# Antibody Fv variants against a Burkholderiales biotin attachment protein

## The target surface

The surface covered by the binder, an antibody Fv, was a patch of strands and loops on a biotin attachment protein from Burkholderiales. It mixed charged side chains with hydrophobic ones. All structures and effects on binding were computed from predicted interfaces, and none was measured.

Target sequence: MKSICAIVSGRVIQCLRLEGDQVQPGDEVLKIESMKMEIPVETEISGCIAKWLVKEGDDVQEGQVVAELS

Starting Fv: VH: EVQLVESGGGVVQPGRSLRLSCAASGFTFSDYYMHWVRQAPGKGPEWVAVIRWDGGVTHSADSVKGRFTISRDNSFNTLYLQMNSLGPEDTAVYYCARDFEDIYSRLGGYGMGFWGQGTLVTVSS VL: QSVLTQPPSVSGAPGQRVTISCTGSSSKIGKDVRVHWYQQLPGRAPKLLIFDNNKRPSGVPDRFSGSKSGTSASLAITGLQTEDEAYYYCQSVDLSRQTVVFGGGTKVTVL

Predicted starting complex, target first:
């Protein structure tokens, strides 16, 4: 199972992709607020967003899996 | 006119506690993140702690974690710093600082938009 | 402990340009992190001089400018004046530790 992880601890501002979307390395998929800054999370892998494990407003920890890819 | 006035500093022995206050006026206090920043004699500033506008989120420097607690009372427009287990390394001028305007500073991250004049804490045996 | 590196001093004659560097790791001065600068006159509290890398608050002369590239930020003072003699501090955050960090400071001396 392929996954995308948060790169910092913070709060999810926006999921930029929908389940079913195809992504490529370097694509921004999520924005996290940390220390009053918007931090984009990029995928390092290609695949289809199978499931979001977080939603806008959720707190996340660095390294937490936020999406599963197929 | 924005004003931040710190008080509660003084000379204390190691191991003792102090509580600092910062009276805020001239702006809507409850709209802003607030910080404590300290500066030891002859040194640059060292950030101590931050508190969100509603008091619900705080962060502090590793050097003070577990010993210092930042808090605020939005009814009285006052920021506090409870300092426990003080040591000589805590000797400094302590500044109250207002973060940037909330909407504008969201893109800029934490910063010290306005500084008080400071209150001196001396920890001496 | 300072985690951002600044030169301890720089000097210039009136009218000259001086620059102050501020360097750190990518978690402190990286792509997603903003740098702010403060001026501290002798005996006074620090004052915001530059925010968000290169923006000036109202009242700060345009002879002060900031820039950021890679893991380095820079403050430039053009048309140096005697009242610019002060300590200058950069400030950022440390994303990995979620803390606010300052530089050690640079004393600007006007000759």
């Amino acid at each position: 199972m392929k996954s995308i992880c948060a790169i910092v601890s913070g709060r999810v501002i926006q999921c930029l992709r929908l389940e079913g979307d195809q992504v490529q390395p370097g694509d921004e998929v999520l924005k996290i607020e940390s220390m009053k800054m918007e931090i984009p999370v990029e995928t390092e892998i290609s695949g289809c967003i199978a499931k979001w494990l977080v939603k806008e407003g959720d707190d996340v920890q660095e390294g937490q899996v936020v999406a599963e890819l197929s | 006119e924005v004003q931040l006035v710190e008080s509660g500093g003084g000379v204390v022995q190691p191991g003792r506690s102090l509580r600092l206050s910062c009276a805020a006026s001239g702006f809507t206090f409850s709209d802003y993140y607030m910080h404590w920043v300290r500066q030891a004699p002859g040194k640059g500033p060292e950030w101590v702690a931050v508190i969100r506008w509603d008091g619900g989120v705080t962060h502090s420097a590793d050097s003070v974690k577990g010993r210092f607690t930042i808090s605020r009372d939005n009814s009285f427009n006052t920021l506090y710093l409870q300092m426990n287990s003080l040591g000589p390394e805590d000797t400094a001028v302590y500044y109250c600082a207002r973060d940037f305007e909330d909407i504008y500073s969201r893109l800029g991250g934490y910063g010290m938009g306005f500084w008080g004049q400071g209150t001196l804490v001396t920890v001496s045996s | 402990q300072s985690v951002l590196t600044q030169p301890p001093s720089v000097s210039g004659a009136p009218g000259q340009r001086v620059t102050i560097s501020c360097t750190g790791s990518s978690s402190k001065i990286g792509k997603d992190v903003r740098v702010h600068w403060y001026q501290q006159l002798p005996g006074r509290a620090p004052k915001l001089l530059i925010f968000d890398n290169n923006k000036r608050p109202s009242g700060v002369p345009d002879r002060f400018s900031g820039s950021k590239s890679g893991t380095s930020a820079s403050l430039a003072i053009t048309g140096l004046q005697t009242e610019d003699e002060a300590y200058y501090y950069c400030q950022s955050v440390d994303l990995s530790r979620q803390t606010v960090v300052f530089g050690g400071g640079t004393k600007v001396t006007v000759l």

The site comprised Gly10, Arg11, Glu33, Ser34, Met37, Glu38, Ile39 and Asp59 in strands, and Val8, Ser9, Met35, Lys36 and Gln61 in loops. Binder residues are marked HC (heavy chain) or LC (light chain) and numbered sequentially along each chain; unmarked residues belong to the target. Each mutant was built on the running best and compared with it. The starting Fv filled that role first, although it could not be placed reliably on the target.

## CDR-H3 and the light-chain loops

The HC D102Y + LC V33T substitutions were predicted to be neutral with respect to affinity. An acid in CDR-H3 became aromatic and a CDR-L1 valine became polar, but the binding mode stayed unresolved.

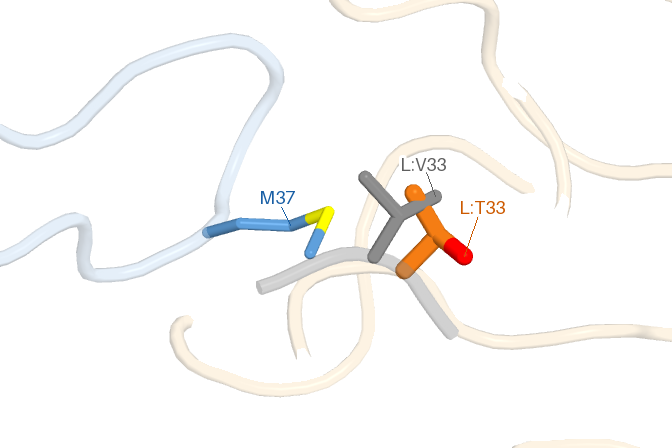
LC V33T near Met37, with the old side chain in gray, the new one in orange and target residues in blue. Throughout, dashed lines are the polar contacts of just the one model drawn; the description keeps to bonds found in a majority of the models.

The predicted effect of HC D102W was that binding became neither stronger nor weaker. Like tyrosine, tryptophan offered a broad ring in place of a charge without settling the pose.

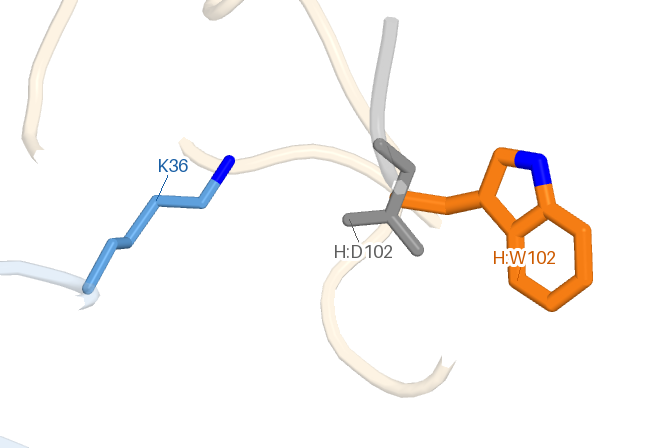
HC D102W beside Lys36.

HC G109S + LC D32S gave a predicted decline in affinity from the running best. The pair added a side chain to CDR-H3 and removed a charge from CDR-L1. With neither complex well defined, contacts could not explain the loss.

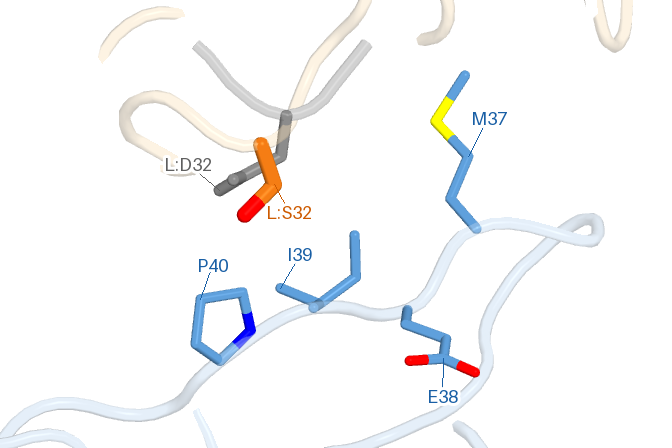
LC D32S with Met37, Glu38, Ile39 and Pro40.

Per the model, HC G109Y + LC T99M probably lowered affinity. Both changes added bulk, in CDR-H3 and CDR-L3 respectively, and the pose remained uncertain.

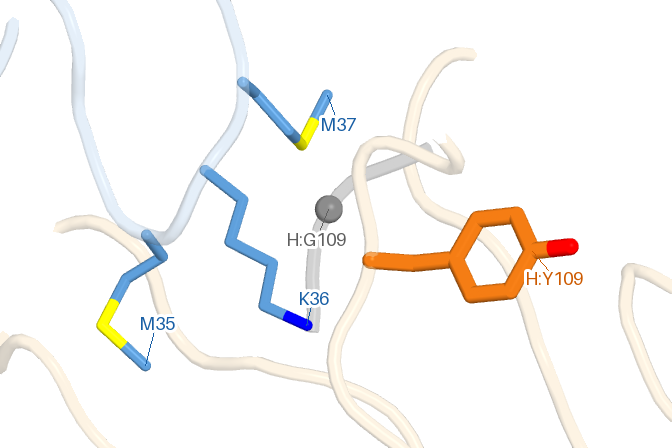
HC G109Y with Met35, Lys36 and Met37.

The HC D102W + HC R106E substitutions left predicted affinity about level. Since HC D102W had been neutral alone, reversing the charge at HC 106 apparently mattered little in this still unplaced binder.

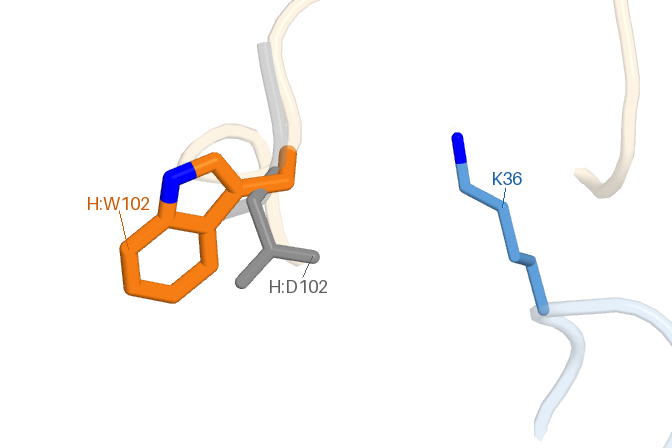
HC D102W and the nearby Lys36.

The predicted effect of HC R106E + HC G109L was weaker binding. No dependable contacts emerged, but HC R106E had just been tolerated, so suspicion fell on the loss of glycine.

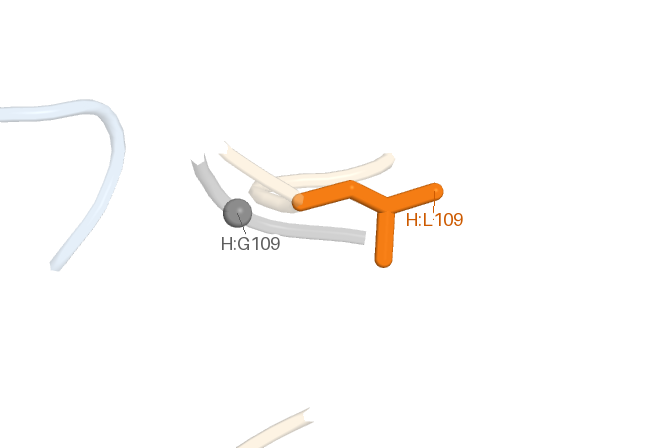
HC G109L, with the old binder superposed on the new pose and no target residue close enough to draw.

For HC D99W + HC G109V, computed affinity fell below the running best. Both CDR-H3 positions became larger and hydrophobic, and without a reliable pose their effects could not be separated. None of the changes so far was kept.

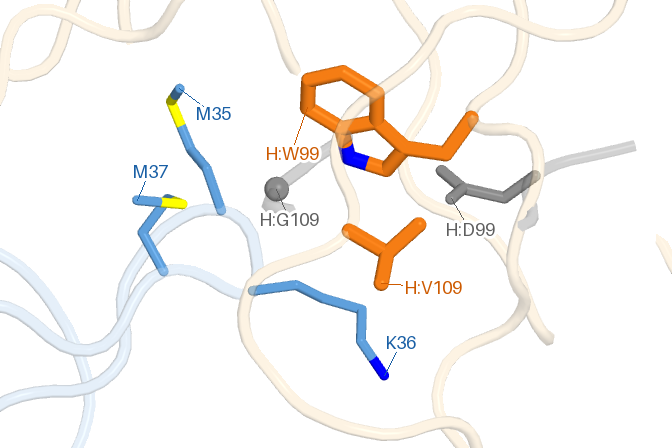
HC D99W + HC G109V with Met35, Lys36 and Met37.

Per the model, HC I103N + LC T99S probably boosted affinity, and this mutant became the running best. A defined pose appeared, yet HC Asn103 in CDR-H3 made no consistent target contact and LC Ser99 in CDR-L3 only grazed Met35. Direct contacts therefore did not explain the gain; one or both changes may have acted through loop shape.

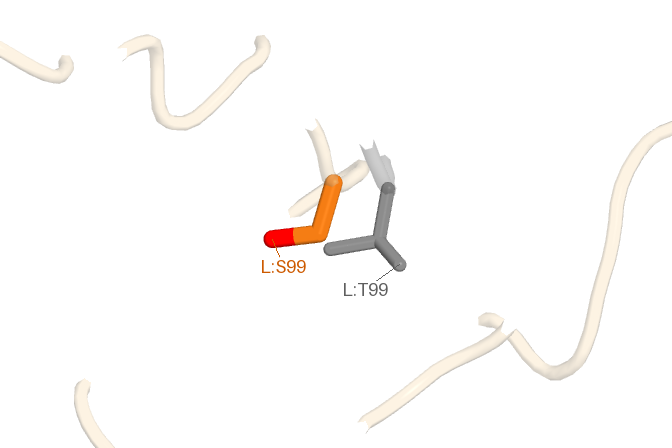
LC T99S, with no target residue near enough to be shown.

## Around Met35, Lys36 and Met37

The HC G109K substitution sharply reduced predicted affinity. HC Gly109 had formed a backbone-to-backbone hydrogen bond with Lys36, whereas the mutant could no longer be placed with confidence. Glycine permits close approach and unusual backbone angles, and a need for either would fit the declines with uncharged replacements as well.

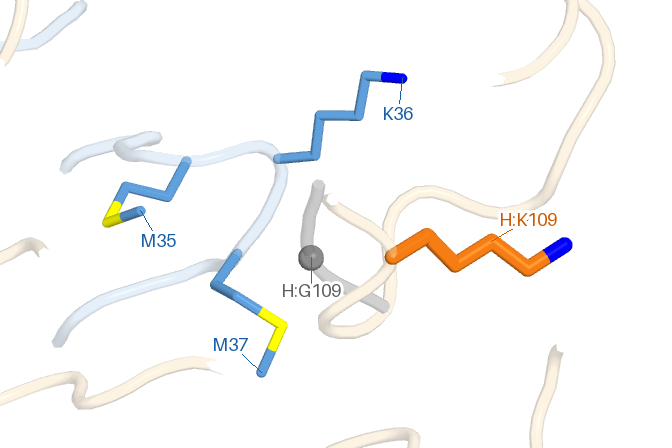
HC G109K with Met35, Lys36 and Met37.

The expected effect of LC L95M was no appreciable shift in binding. Leucine and methionine at this CDR-L3 position both rested against Met37, suggesting that either hydrophobic side chain sufficed. LC Gln98 gained a contact with Met35, but the change was not retained.

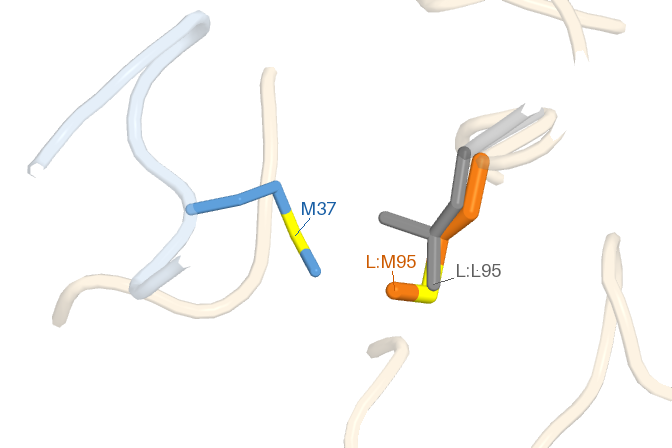
LC L95M beside Met37, with the old binder superposed on the new pose.

HC Y110L gave a predicted improvement in affinity and was carried forward. Like tyrosine, leucine at this CDR-H3 position lay against Met35 and Lys36 and kept a main-chain hydrogen bond to Met35. Elsewhere, HC His59 gained contacts with Ser9 and Met35, HC Asp99 lost its packing against Lys36, and HC Asp54 came near the like-charged Asp59. The smaller side chain may have let the binder sit better overall.

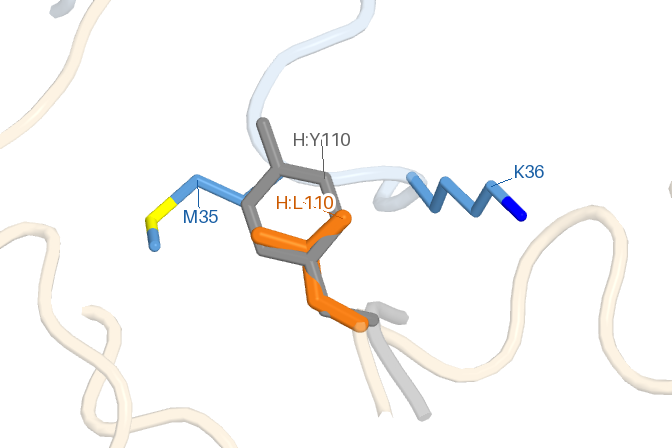
HC Y110L with Met35 and Lys36.

Per the model, HC R106Y + HC G109R probably lowered affinity by a wide margin. HC Arg106 had merely brushed Lys36, while HC Gly109 had hydrogen-bonded to its backbone, and the mutant had no reliable pose. The resemblance to HC G109K pointed to the glycine, although it was not changed alone here.

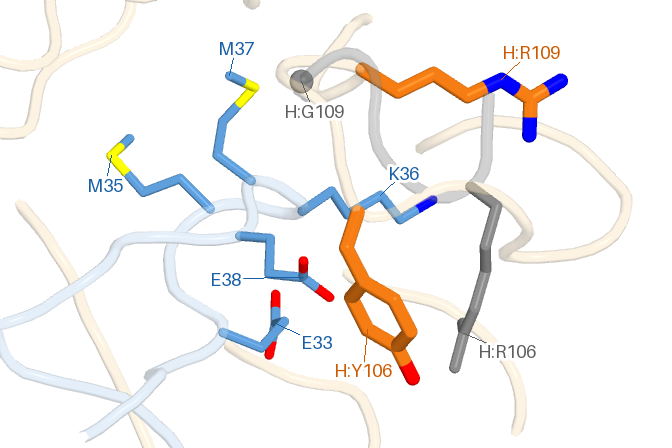
HC R106Y + HC G109R superposed on the earlier pose, with Glu33, Met35, Lys36, Met37 and Glu38.

The HC R106K + HC G109N substitutions reduced predicted affinity. A pose survived, with HC Lys106 lightly touching Lys36, Met37 and Glu38, and HC Asn109 skimming Met35, Lys36 and Met37. However, the backbone hydrogen bonds from HC 109 to Lys36 and from HC Leu110 to Met35 were both lost. Glancing contacts seemed a poor substitute for main-chain pairing.

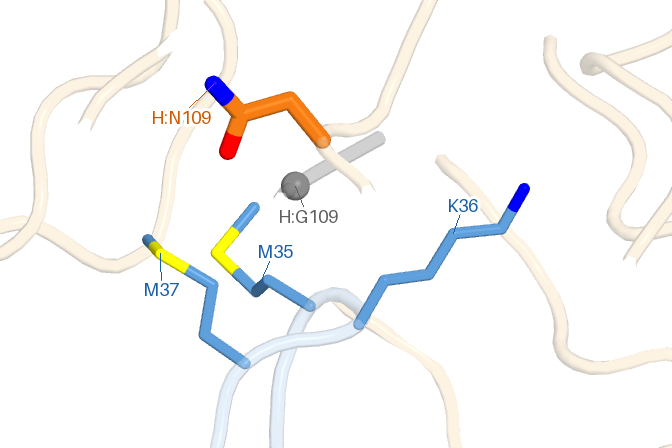
HC G109N with Met35, Lys36 and Met37.

## The flanks at Glu33, Arg11 and Val8

The predicted effect of HC R52Y + LC Q98F was stronger binding, and both changes entered the running best. In CDR-H2, HC Arg52 had formed a salt bridge with Asp59 but sat near the like-charged Arg11. HC Tyr52 instead lay against Glu33 and hydrogen-bonded to it and to the Met35 backbone. In CDR-L3, LC Gln98 had contacted Val8 and hydrogen-bonded to Glu62 and the Ser9 backbone; LC Phe98 gave up those bonds and met Val8 and Ile39. HC Trp53 also gained contact with Arg11, and HC Val57 with Asp59. Relief of repulsion and better hydrophobic packing were both plausible causes.

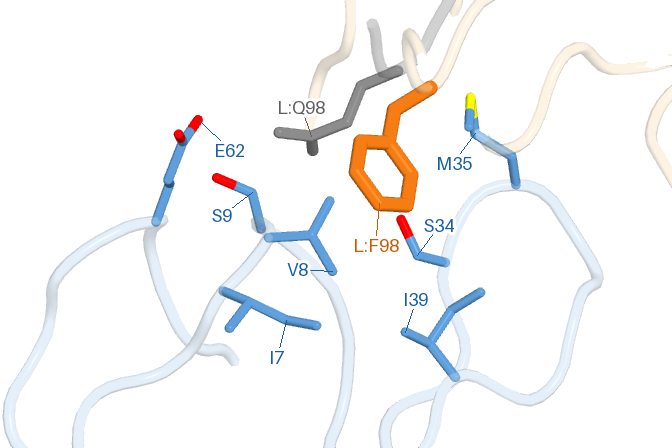
LC Q98F with Ile7, Val8, Ser9, Ser34, Met35, Ile39 and Glu62.

For HC Y33F + HC Y52L, computed affinity fell far below the running best. HC Tyr33 in CDR-H1 had leaned on Lys36, and both tyrosines had hydrogen-bonded to Glu33. Neither replacement carried a hydroxyl, which may explain why the pose dissolved, though neither was tested separately.

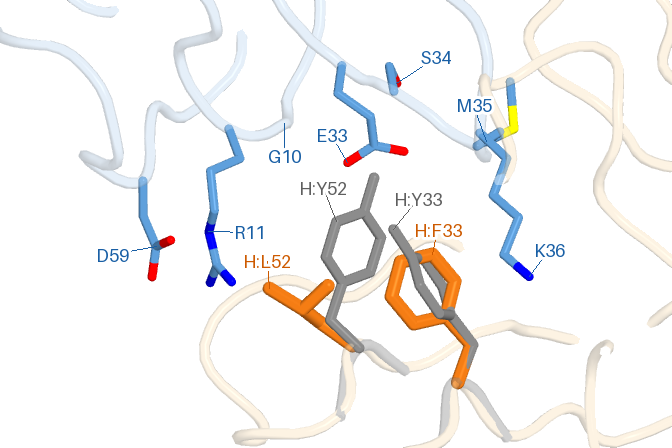
HC Y33F + HC Y52L superposed on the earlier pose, with Gly10, Arg11, Glu33, Ser34, Met35, Lys36 and Asp59.

Per the model, LC F98V probably did not alter affinity, and phenylalanine was kept. Valine retained the Val8 contact and exchanged Ile39 for Met35. Among other shifts, HC Tyr52 reached Arg11 and HC His59 lost a hydrogen bond to Ser34. An aromatic ring thus appeared unnecessary at LC 98.

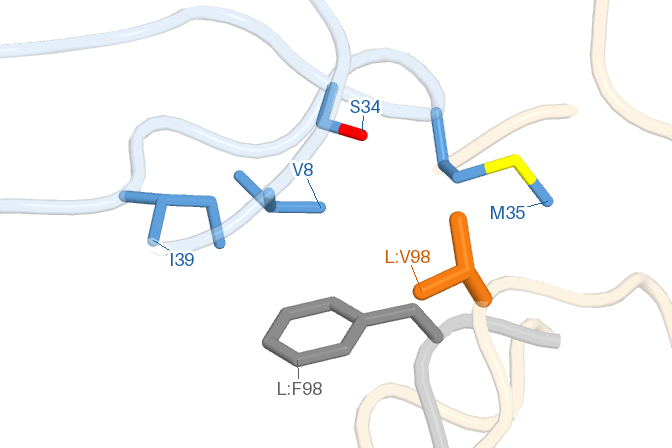
LC F98V with Val8, Ser34, Met35 and Ile39.

The HC S105A + HC R106F substitutions were predicted to be neutral and were not adopted. Both original CDR-H3 residues had only grazed Lys36. HC Ala105 made no lasting contact, while HC Phe106 settled against Ile13 and Glu33. HC Tyr52 gained contact with Arg11 and HC Val57 lost Ser9, so the added packing may have been offset or simply peripheral.

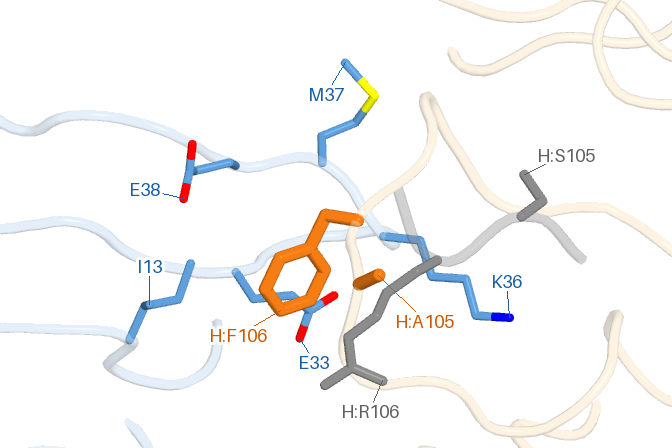
HC S105A + HC R106F with Ile13, Glu33, Lys36, Met37 and Glu38, the old binder superposed on the new pose.

The predicted effect of HC Y52Q + LC V100L was much weaker binding, and the pose became indeterminate. LC Val100 in CDR-L3 had made no regular target contact, whereas HC Tyr52 had engaged Glu33 and Met35. Glutamine can hydrogen-bond but lacks the ring's rigidity and reach. Together with the leucine result, this suggested that HC 52 needed both ring and hydroxyl, although an indirect effect of LC V100L remained possible.

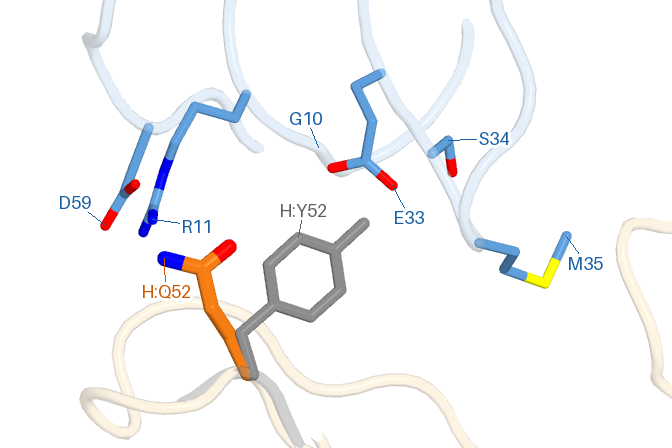
HC Y52Q superposed on the earlier pose, with Gly10, Arg11, Glu33, Ser34, Met35 and Asp59.

## The resulting interface

The best design overall carried HC R52Y + HC I103N + HC Y110L + LC Q98F + LC T99S. Its predicted binding was far better than that of the start, and its modelled interface was moderately confident.

Final Fv: VH: EVQLVESGGGVVQPGRSLRLSCAASGFTFSDYYMHWVRQAPGKGPEWVAVIYWDGGVTHSADSVKGRFTISRDNSFNTLYLQMNSLGPEDTAVYYCARDFEDNYSRLGGLGMGFWGQGTLVTVSS VL: QSVLTQPPSVSGAPGQRVTISCTGSSSKIGKDVRVHWYQQLPGRAPKLLIFDNNKRPSGVPDRFSGSKSGTSASLAITGLQTEDEAYYYCQSVDLSRFSVVFGGGTKVTVL

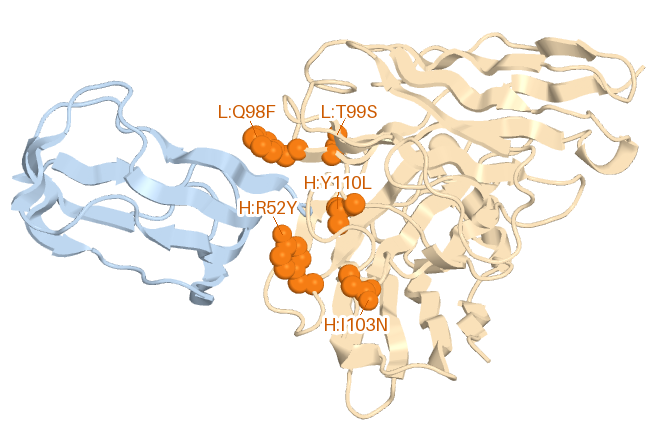
The final complex, with the target in pale blue, the binder in pale orange and side chains that differ from the start as orange spheres.

The predictions favored a binder that gripped the Met35–Lys36 loop through its main chain. HC Phe100, HC Gly108 and HC Gly109 hydrogen-bonded to Lys36, and HC Leu110 to Met35, with leucine preferred over tyrosine. HC Asp99 supplied a salt bridge to Lys36.

Beside this core, the models favored tyrosines at HC 33 and HC 52 as partners for Glu33. HC Trp53 and HC Asp54 met Arg11 with a ring and an opposite charge, while HC Val57 and HC His59 covered Ser9. The light chain supplied hydrophobic side chains: LC Val93 for Met35, leucine or methionine at LC 95 for Met37, and phenylalanine or valine at LC 98 for Val8. HC Asn103 and LC Ser99 were worth retaining as a pair, since the pose first appeared with them.

The predictions argued most consistently against any side chain at HC 109, where every mutant declined. They also disfavored mutants that replaced the tyrosines facing Glu33, and gave no reward for aromatic bulk at HC 102 or HC 106.